Interviewer: The target is an AraC-type arabinose-binding/dimerisation domain-containing protein from Pseudomonas.

Target sequence: MPVHRHDRFFQVHYVKSGTVRVYLDDQQYVESGPMFFLTPPTVPHSFVTEADSDGHVLTVRQQLVWLLIEADSSLAPAGAQLPAACVALAHLGLEYAGEVRRLDYLFEELSEEVVSDRPGRSAALDSLTRLIMISL

Starting minibinder: MKTEEEQVEEAIELYEKAIEEDPDIILPFYRDGIYVLGVMDKDGNVYESPFRTTDEEVLAYLFN

All structures and outcomes here are computed predictions, not laboratory measurements.

What does Asp22Trp + Asp24Ile do to the binder in the first trial?

Designer: It is predicted to weaken binding greatly. The binder's Asp22 and Asp24 form salt bridges with the target's Arg8 and Arg61, respectively. Hydrophobic replacements cannot pair with those charges, which may be why the variant has no reliable placement. The starting design remains our reference.

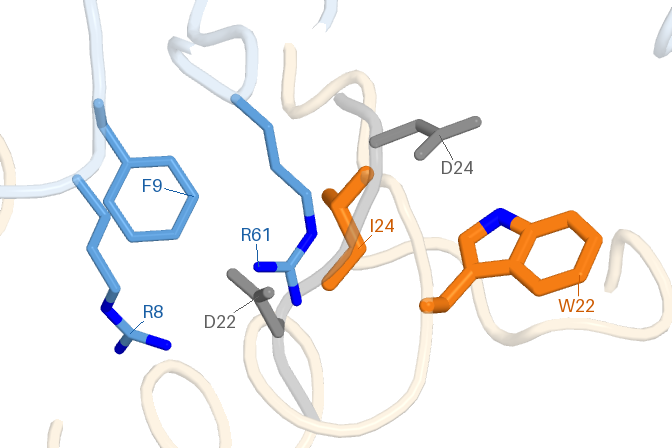
Asp22Trp + Asp24Ile, with old side chains in gray, new ones in orange and target Arg8, Phe9 and Arg61 in blue. These views use one predicted model apiece and draw its polar contacts as dashes; the text follows the consensus of the predictions, so the two can differ.

Interviewer: What about Glu48Lys, on the third strand?

Designer: It comes out far behind in the prediction, with no clear binding position. Glu48 makes a salt bridge with target Arg121. Lysine puts a positive charge there instead, so repulsion is a plausible cause.

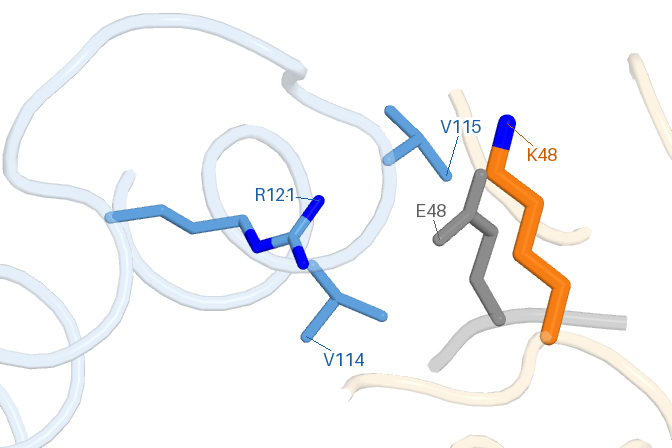
Glu48Lys beside target Val114, Val115 and Arg121.

Interviewer: And Pro23Ala, in the loop before the first strand?

Designer: That swap is predicted to be harmless, with no gain, so the reference stands. Proline rests against target Phe9, which alanine only grazes. The binder's Ile26 picks up contact with that ring, perhaps compensating.

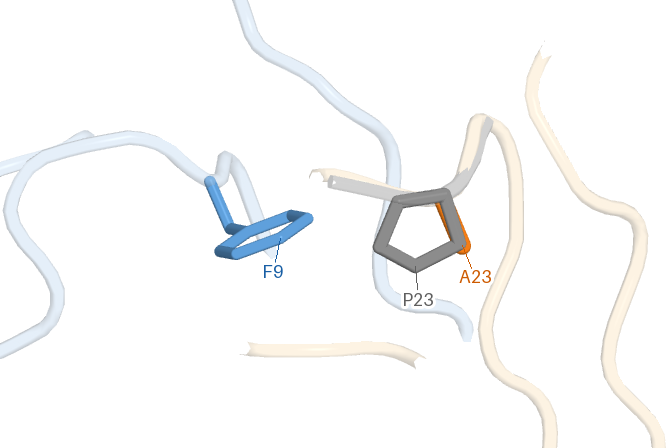
Pro23Ala beside target Phe9.

Interviewer: How does Val46Phe fare?

Designer: The variant is predicted to bind much more weakly. Val46, on the third strand, sits against target Arg121, Ser122 and Leu125, and its backbone hydrogen-bonds to that arginine. A phenyl ring may be too bulky here, though there is no dependable complex to show it.

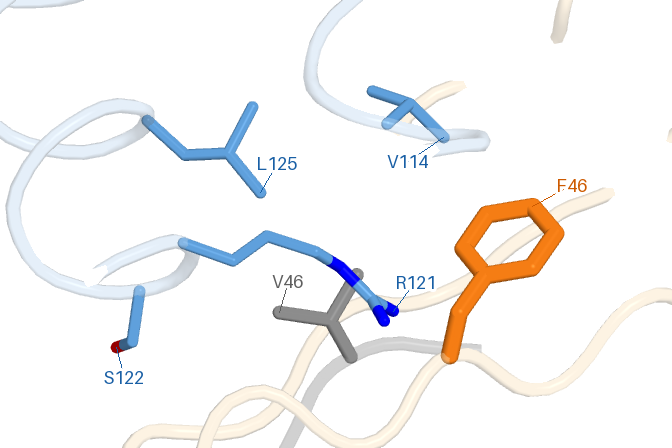
Val46Phe with target Arg121, Ser122 and Leu125.

Interviewer: What happens with Phe63Leu, in the second helix?

Designer: It is predicted to strengthen binding and becomes the reference. Phenylalanine lies against target Val57, whereas leucine meets target Phe47. The binder's Tyr30 also settles along target Ser53, Asp54 and Gly55. The smaller side chain may let the binder seat better, even though Asp24 loses its backbone bond to target Arg61 and Arg31 its salt bridge to target Glu112.

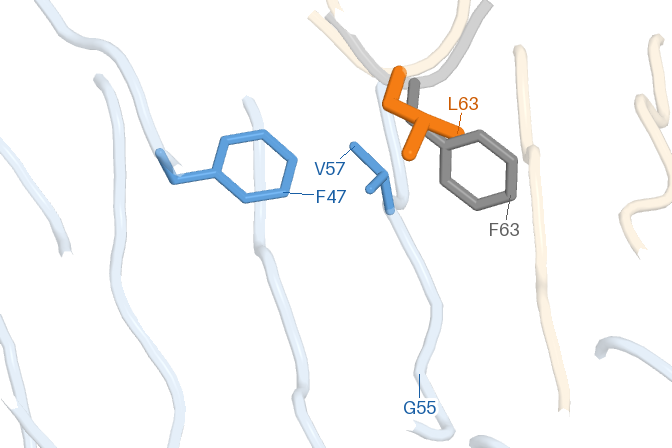
Phe63Leu with target Phe47, Gly55 and Val57.

Interviewer: What does Leu27Met + Phe29Val + Leu63Gln do?

Designer: It is predicted to be very harmful, leaving the binder's position uncertain. In the reference, Leu27 touches target Leu58 and Leu110, Phe29 touches target His56, Ser111 and Val114, and Leu63 touches target Phe47. Removing the ring and making position 63 polar could both cost hydrophobic contact, but no single swap can be blamed.

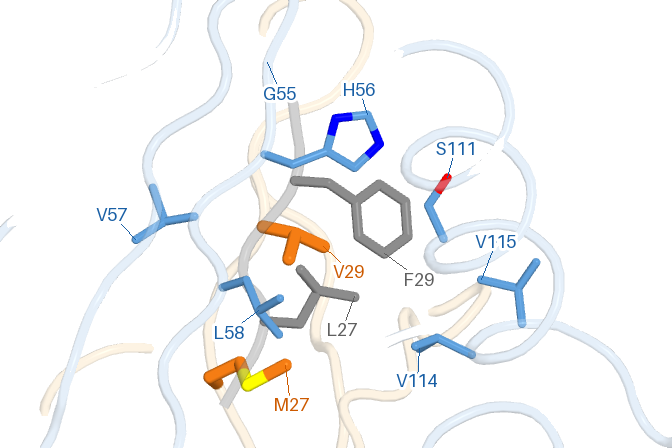
Leu27Met + Phe29Val overlaid on the earlier pose, with target His56, Leu58, Ser111 and Val114.

Interviewer: And Pro23Ala + Met40Lys + Thr54Lys?

Designer: This comes out ahead in the prediction, and all three swaps carry forward. On the second strand, Lys40 keeps methionine's packing against target Ser122 and Leu125, adding a hydrogen bond to that serine and a salt bridge to target Asp126. Asp24 regains its backbone bond to target Arg61. Ala23 made no difference alone and Lys54 has no lasting target contact, so Lys40 is the likeliest contributor, though it is not isolated.

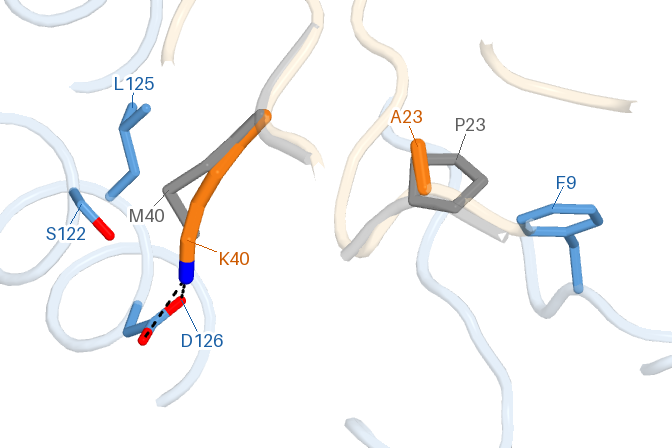
Pro23Ala + Met40Lys with target Phe9, Ser122, Leu125 and Asp126.

Interviewer: How about Lys40Pro + Leu63Ile + Asn64Ser?

Designer: The combination is predicted to weaken binding sharply, and no trustworthy complex emerges. Proline cannot keep Lys40's salt bridge and may distort the strand, while isoleucine reshapes the side chain facing target Phe47. Serine shortens the terminal Asn64, which nestles against target His4 and Phe47 amid a network of hydrogen bonds. Any of these could matter.

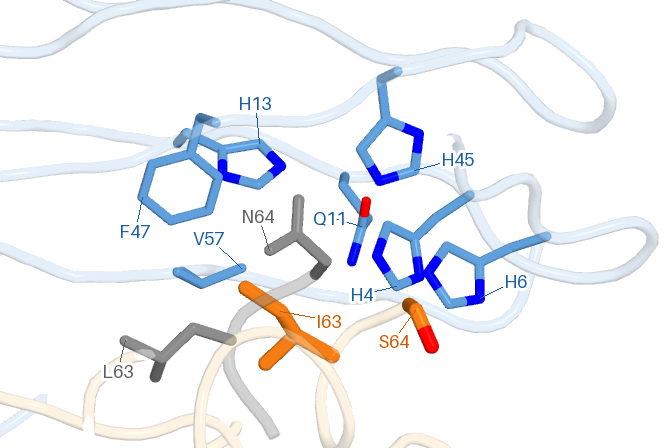
Leu63Ile + Asn64Ser overlaid on the earlier pose, with target His4, His6, Gln11, His45 and Phe47.

Interviewer: What comes of Tyr30Ser + Leu63Ile?

Designer: That variant is predicted to bind more weakly. Tyr30 lies along target Thr49, Ser53, Asp54 and Gly55, pairing its backbone with the glycine, while serine holds no stable contact. Ile63 leaves target Phe47 and only brushes target Val57, which also loses its backbone bond to the binder's Pro28. The strand pairing seems to loosen, through either swap or both.

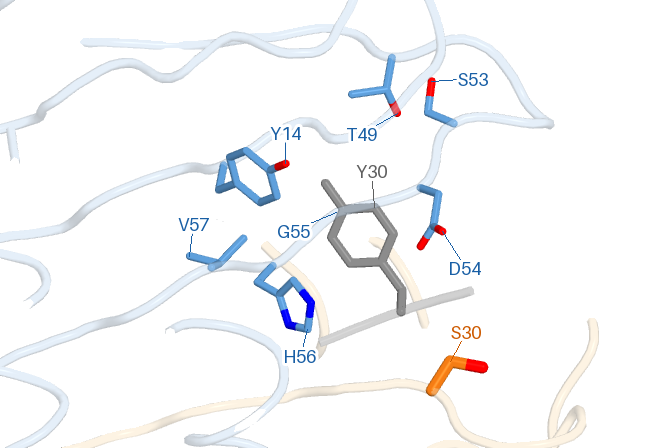
Tyr30Ser with target Thr49, Ser53, Asp54 and Gly55.

Interviewer: And Ala23Phe + Asn64Pro?

Designer: It falls far behind in the prediction. Phe23 hardly reaches the target, much like alanine. Pro64 trades asparagine's packing and its hydrogen bonds with target His6, Gln11, His45 and Phe47 for a backbone bond to target His13. That lost network is the more likely cause.

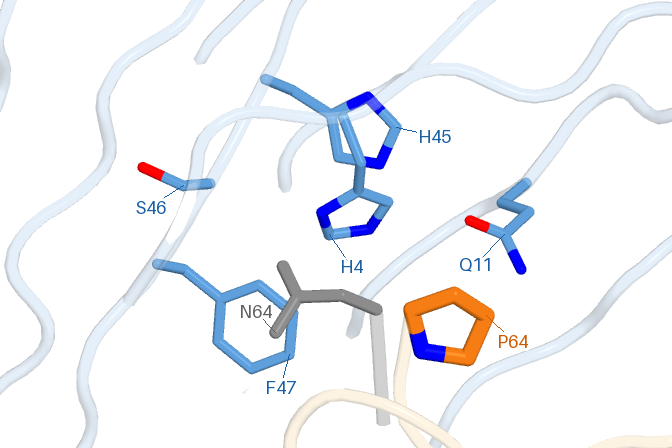
Asn64Pro with target His4, Gln11, His45 and Phe47.

Interviewer: What is the result for Ala23Glu + Phe29Tyr + Glu48Pro?

Designer: Together they are predicted to be very harmful. Glu23 only skims target Phe9. Tyr29 keeps target His56 and Ser111 but loses Val114, and Pro48 scarcely meets target Val115, where glutamate rested. Asp24 also loses its backbone bond to target Arg61. Proline may disrupt the third strand, or tyrosine's hydroxyl may fit poorly.

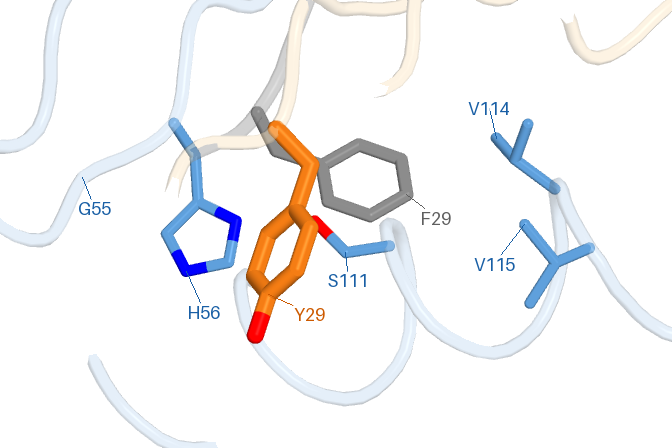
Phe29Tyr with target His56, Ser111 and Val114.

Interviewer: What about Pro28Ile + Ala60Ser?

Designer: This design is predicted to bind more tightly and becomes the reference. In the second helix, Ser60 hydrogen-bonds to target His4, which alanine only grazed. Ile28 keeps the backbone bond to target Val57, though not proline's packing there. Nearby, Ile25, Leu27 and Phe29 gain contacts with target Leu64, His56 and Val115, respectively. Isoleucine generally suits a strand better than proline, so either swap could be helping.

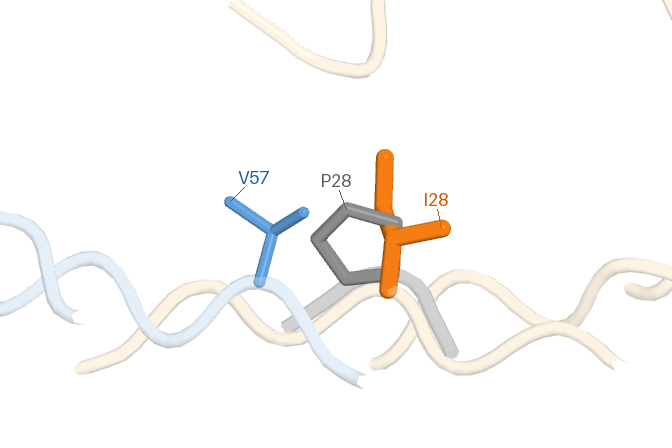
Pro28Ile beside target Val57.

Interviewer: How does Leu27Glu do?

Designer: It comes out about level in the prediction, so Leu27 stays. Leucine contacts target His56, Leu58 and Leu110. Glutamate still lies against both leucines and hydrogen-bonds to target His56 and Ser111, which may offset the cost of putting a charge there.

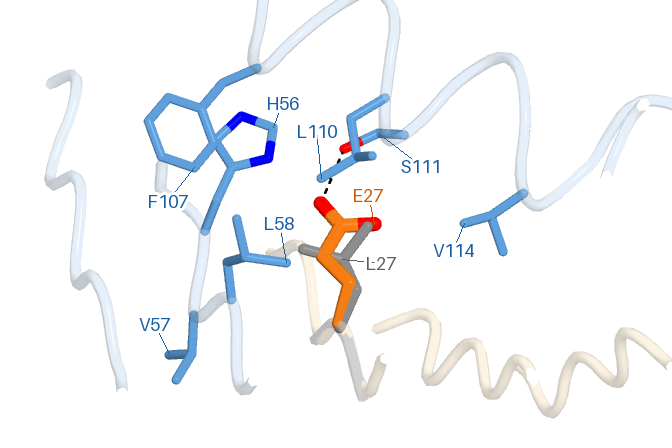
Leu27Glu with target His56, Leu58, Leu110 and Ser111.

Interviewer: And Asp32Gln + Gly33Leu, in the loop after the first strand?

Designer: The pair is predicted to leave binding about the same and is not kept. Gln32 removes a like-charge encounter with target Asp52 and adds a backbone bond to target Asp54. Leu33, like glycine, merely brushes target Ala51. The contacts don't explain the lack of gain.

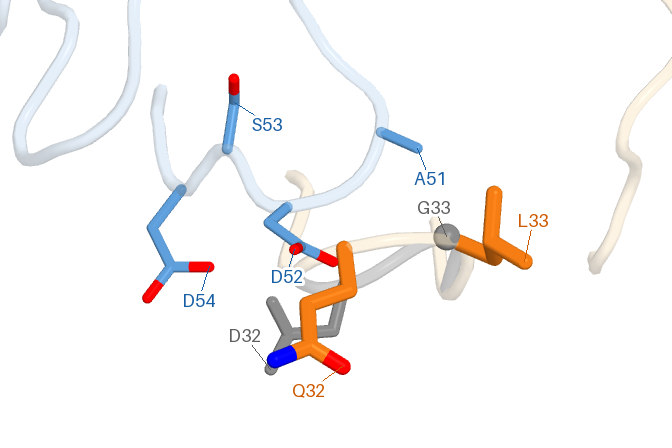
Asp32Gln + Gly33Leu with target Ala51, Asp52, Ser53 and Asp54.

Interviewer: What happens with Ala18Trp + Ile26Leu + Glu48Phe?

Designer: It is predicted to weaken binding. Each swap adds packing: Trp18, in the first helix, against target Phe9 and Thr59, Leu26 against that threonine, and Phe48 against target Val114. But Ile19 loses target Phe9 and Ile25 loses target Leu125, so the new bulk may displace existing contacts.

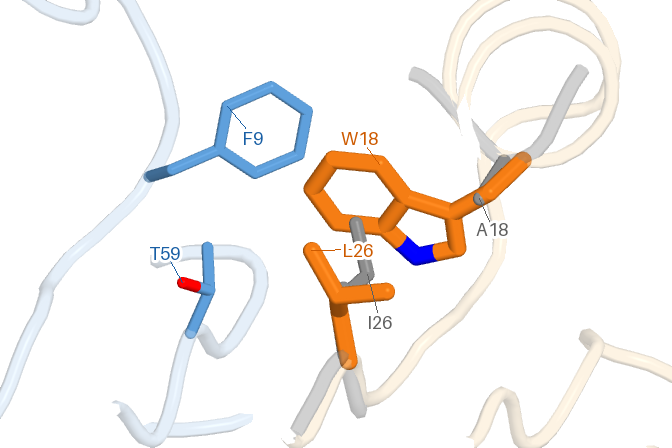
Ala18Trp + Ile26Leu with target Phe9 and Thr59.

Interviewer: How about Ala18Leu + Asn64Gln?

Designer: The variant is predicted to bind far more weakly. Leu18 loses alanine's faint touch on target Phe9. Gln64 still reaches target His4 and Gln11 but gives up His6, His45, Ser46 and Phe47, suggesting that it is too long for this site. The binder's salt bridges from Asp22 and Asp24 also disappear, and the two swaps cannot be separated.

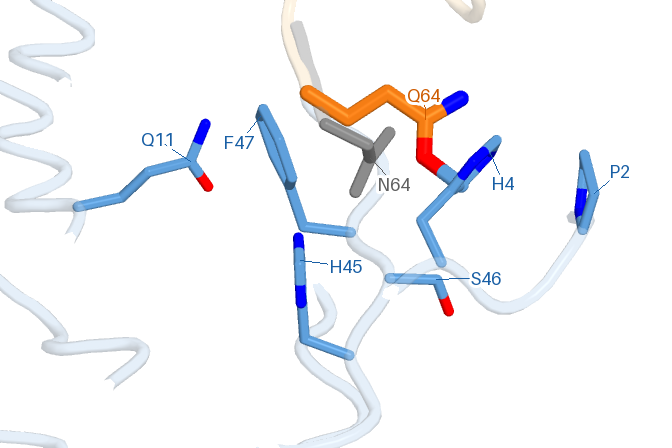
Asn64Gln with target His4, Gln11, His45, Ser46 and Phe47.

Interviewer: And Glu48Ala?

Designer: It is predicted to be harmless but no help, and the reference is unchanged. Here Glu48 rests against target Val115, without its original salt bridge. Alanine makes only glancing contact, while Leu27 gains target Val114. Glutamate looks dispensable, so the earlier lysine's problem may have been its positive charge.

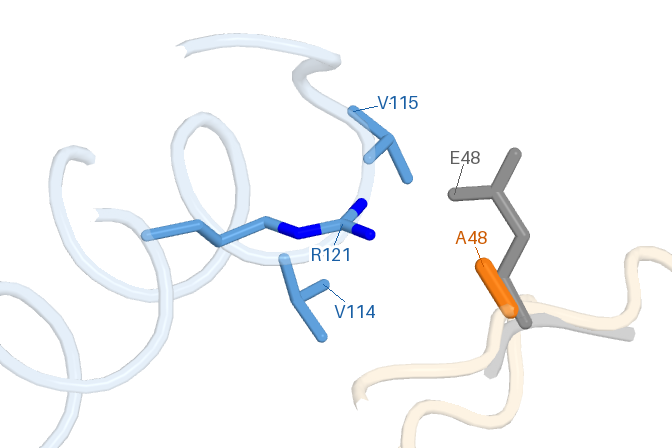
Glu48Ala with target Val114, Val115 and Arg121.

Interviewer: Which design is best overall?

Designer: The one carrying Pro23Ala + Pro28Ile + Met40Lys + Thr54Lys + Ala60Ser + Phe63Leu. It comes out far ahead of the start in the prediction, with a confidently modelled interface.

Its sequence: MKTEEEQVEEAIELYEKAIEEDADIILIFYRDGIYVLGVKDKDGNVYESPFRTKDEEVLSYLLN

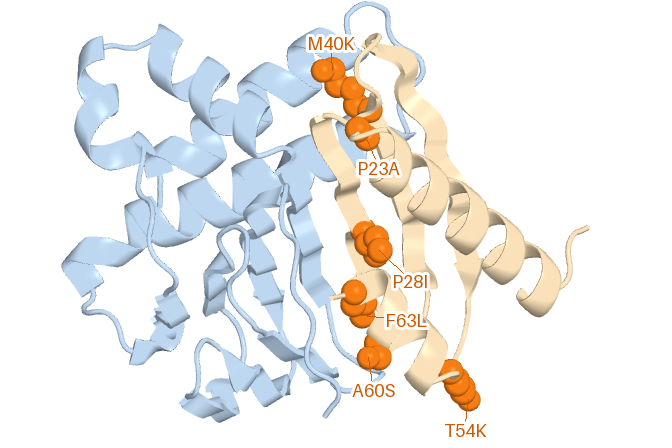
The final complex, with the target in pale blue, the binder in pale orange and side chains changed from the start as orange spheres.

Interviewer: What does this target want from a binder?

Designer: The predictions favor a strand whose positions 24, 26, 28 and 30 pair backbones with target Arg61, Thr59, Val57 and Gly55, with aromatic Phe29 and Tyr30 supplying packing. They favor complementary charges around it: Asp22 and Asp24 for target Arg8 and Arg61, and Lys40 for target Asp126. Position 46 suits a compact valine. Near the binder's end, the preferred set is Ser60 for target His4, Leu63 for target Phe47, and Asn64 for its hydrogen-bond network. Of the retained swaps, only Phe63Leu shows a predicted gain alone.

Position 27 tolerates glutamate, position 48 alanine, and the loop at 32 and 33 some change. The predictions argue against a large ring at 46 or a positive charge at 48. Less certainly, because those swaps come in groups, they also disfavor removing the acids at 22 and 24, putting proline into strands, or replacing Phe29, Tyr30 or Asn64.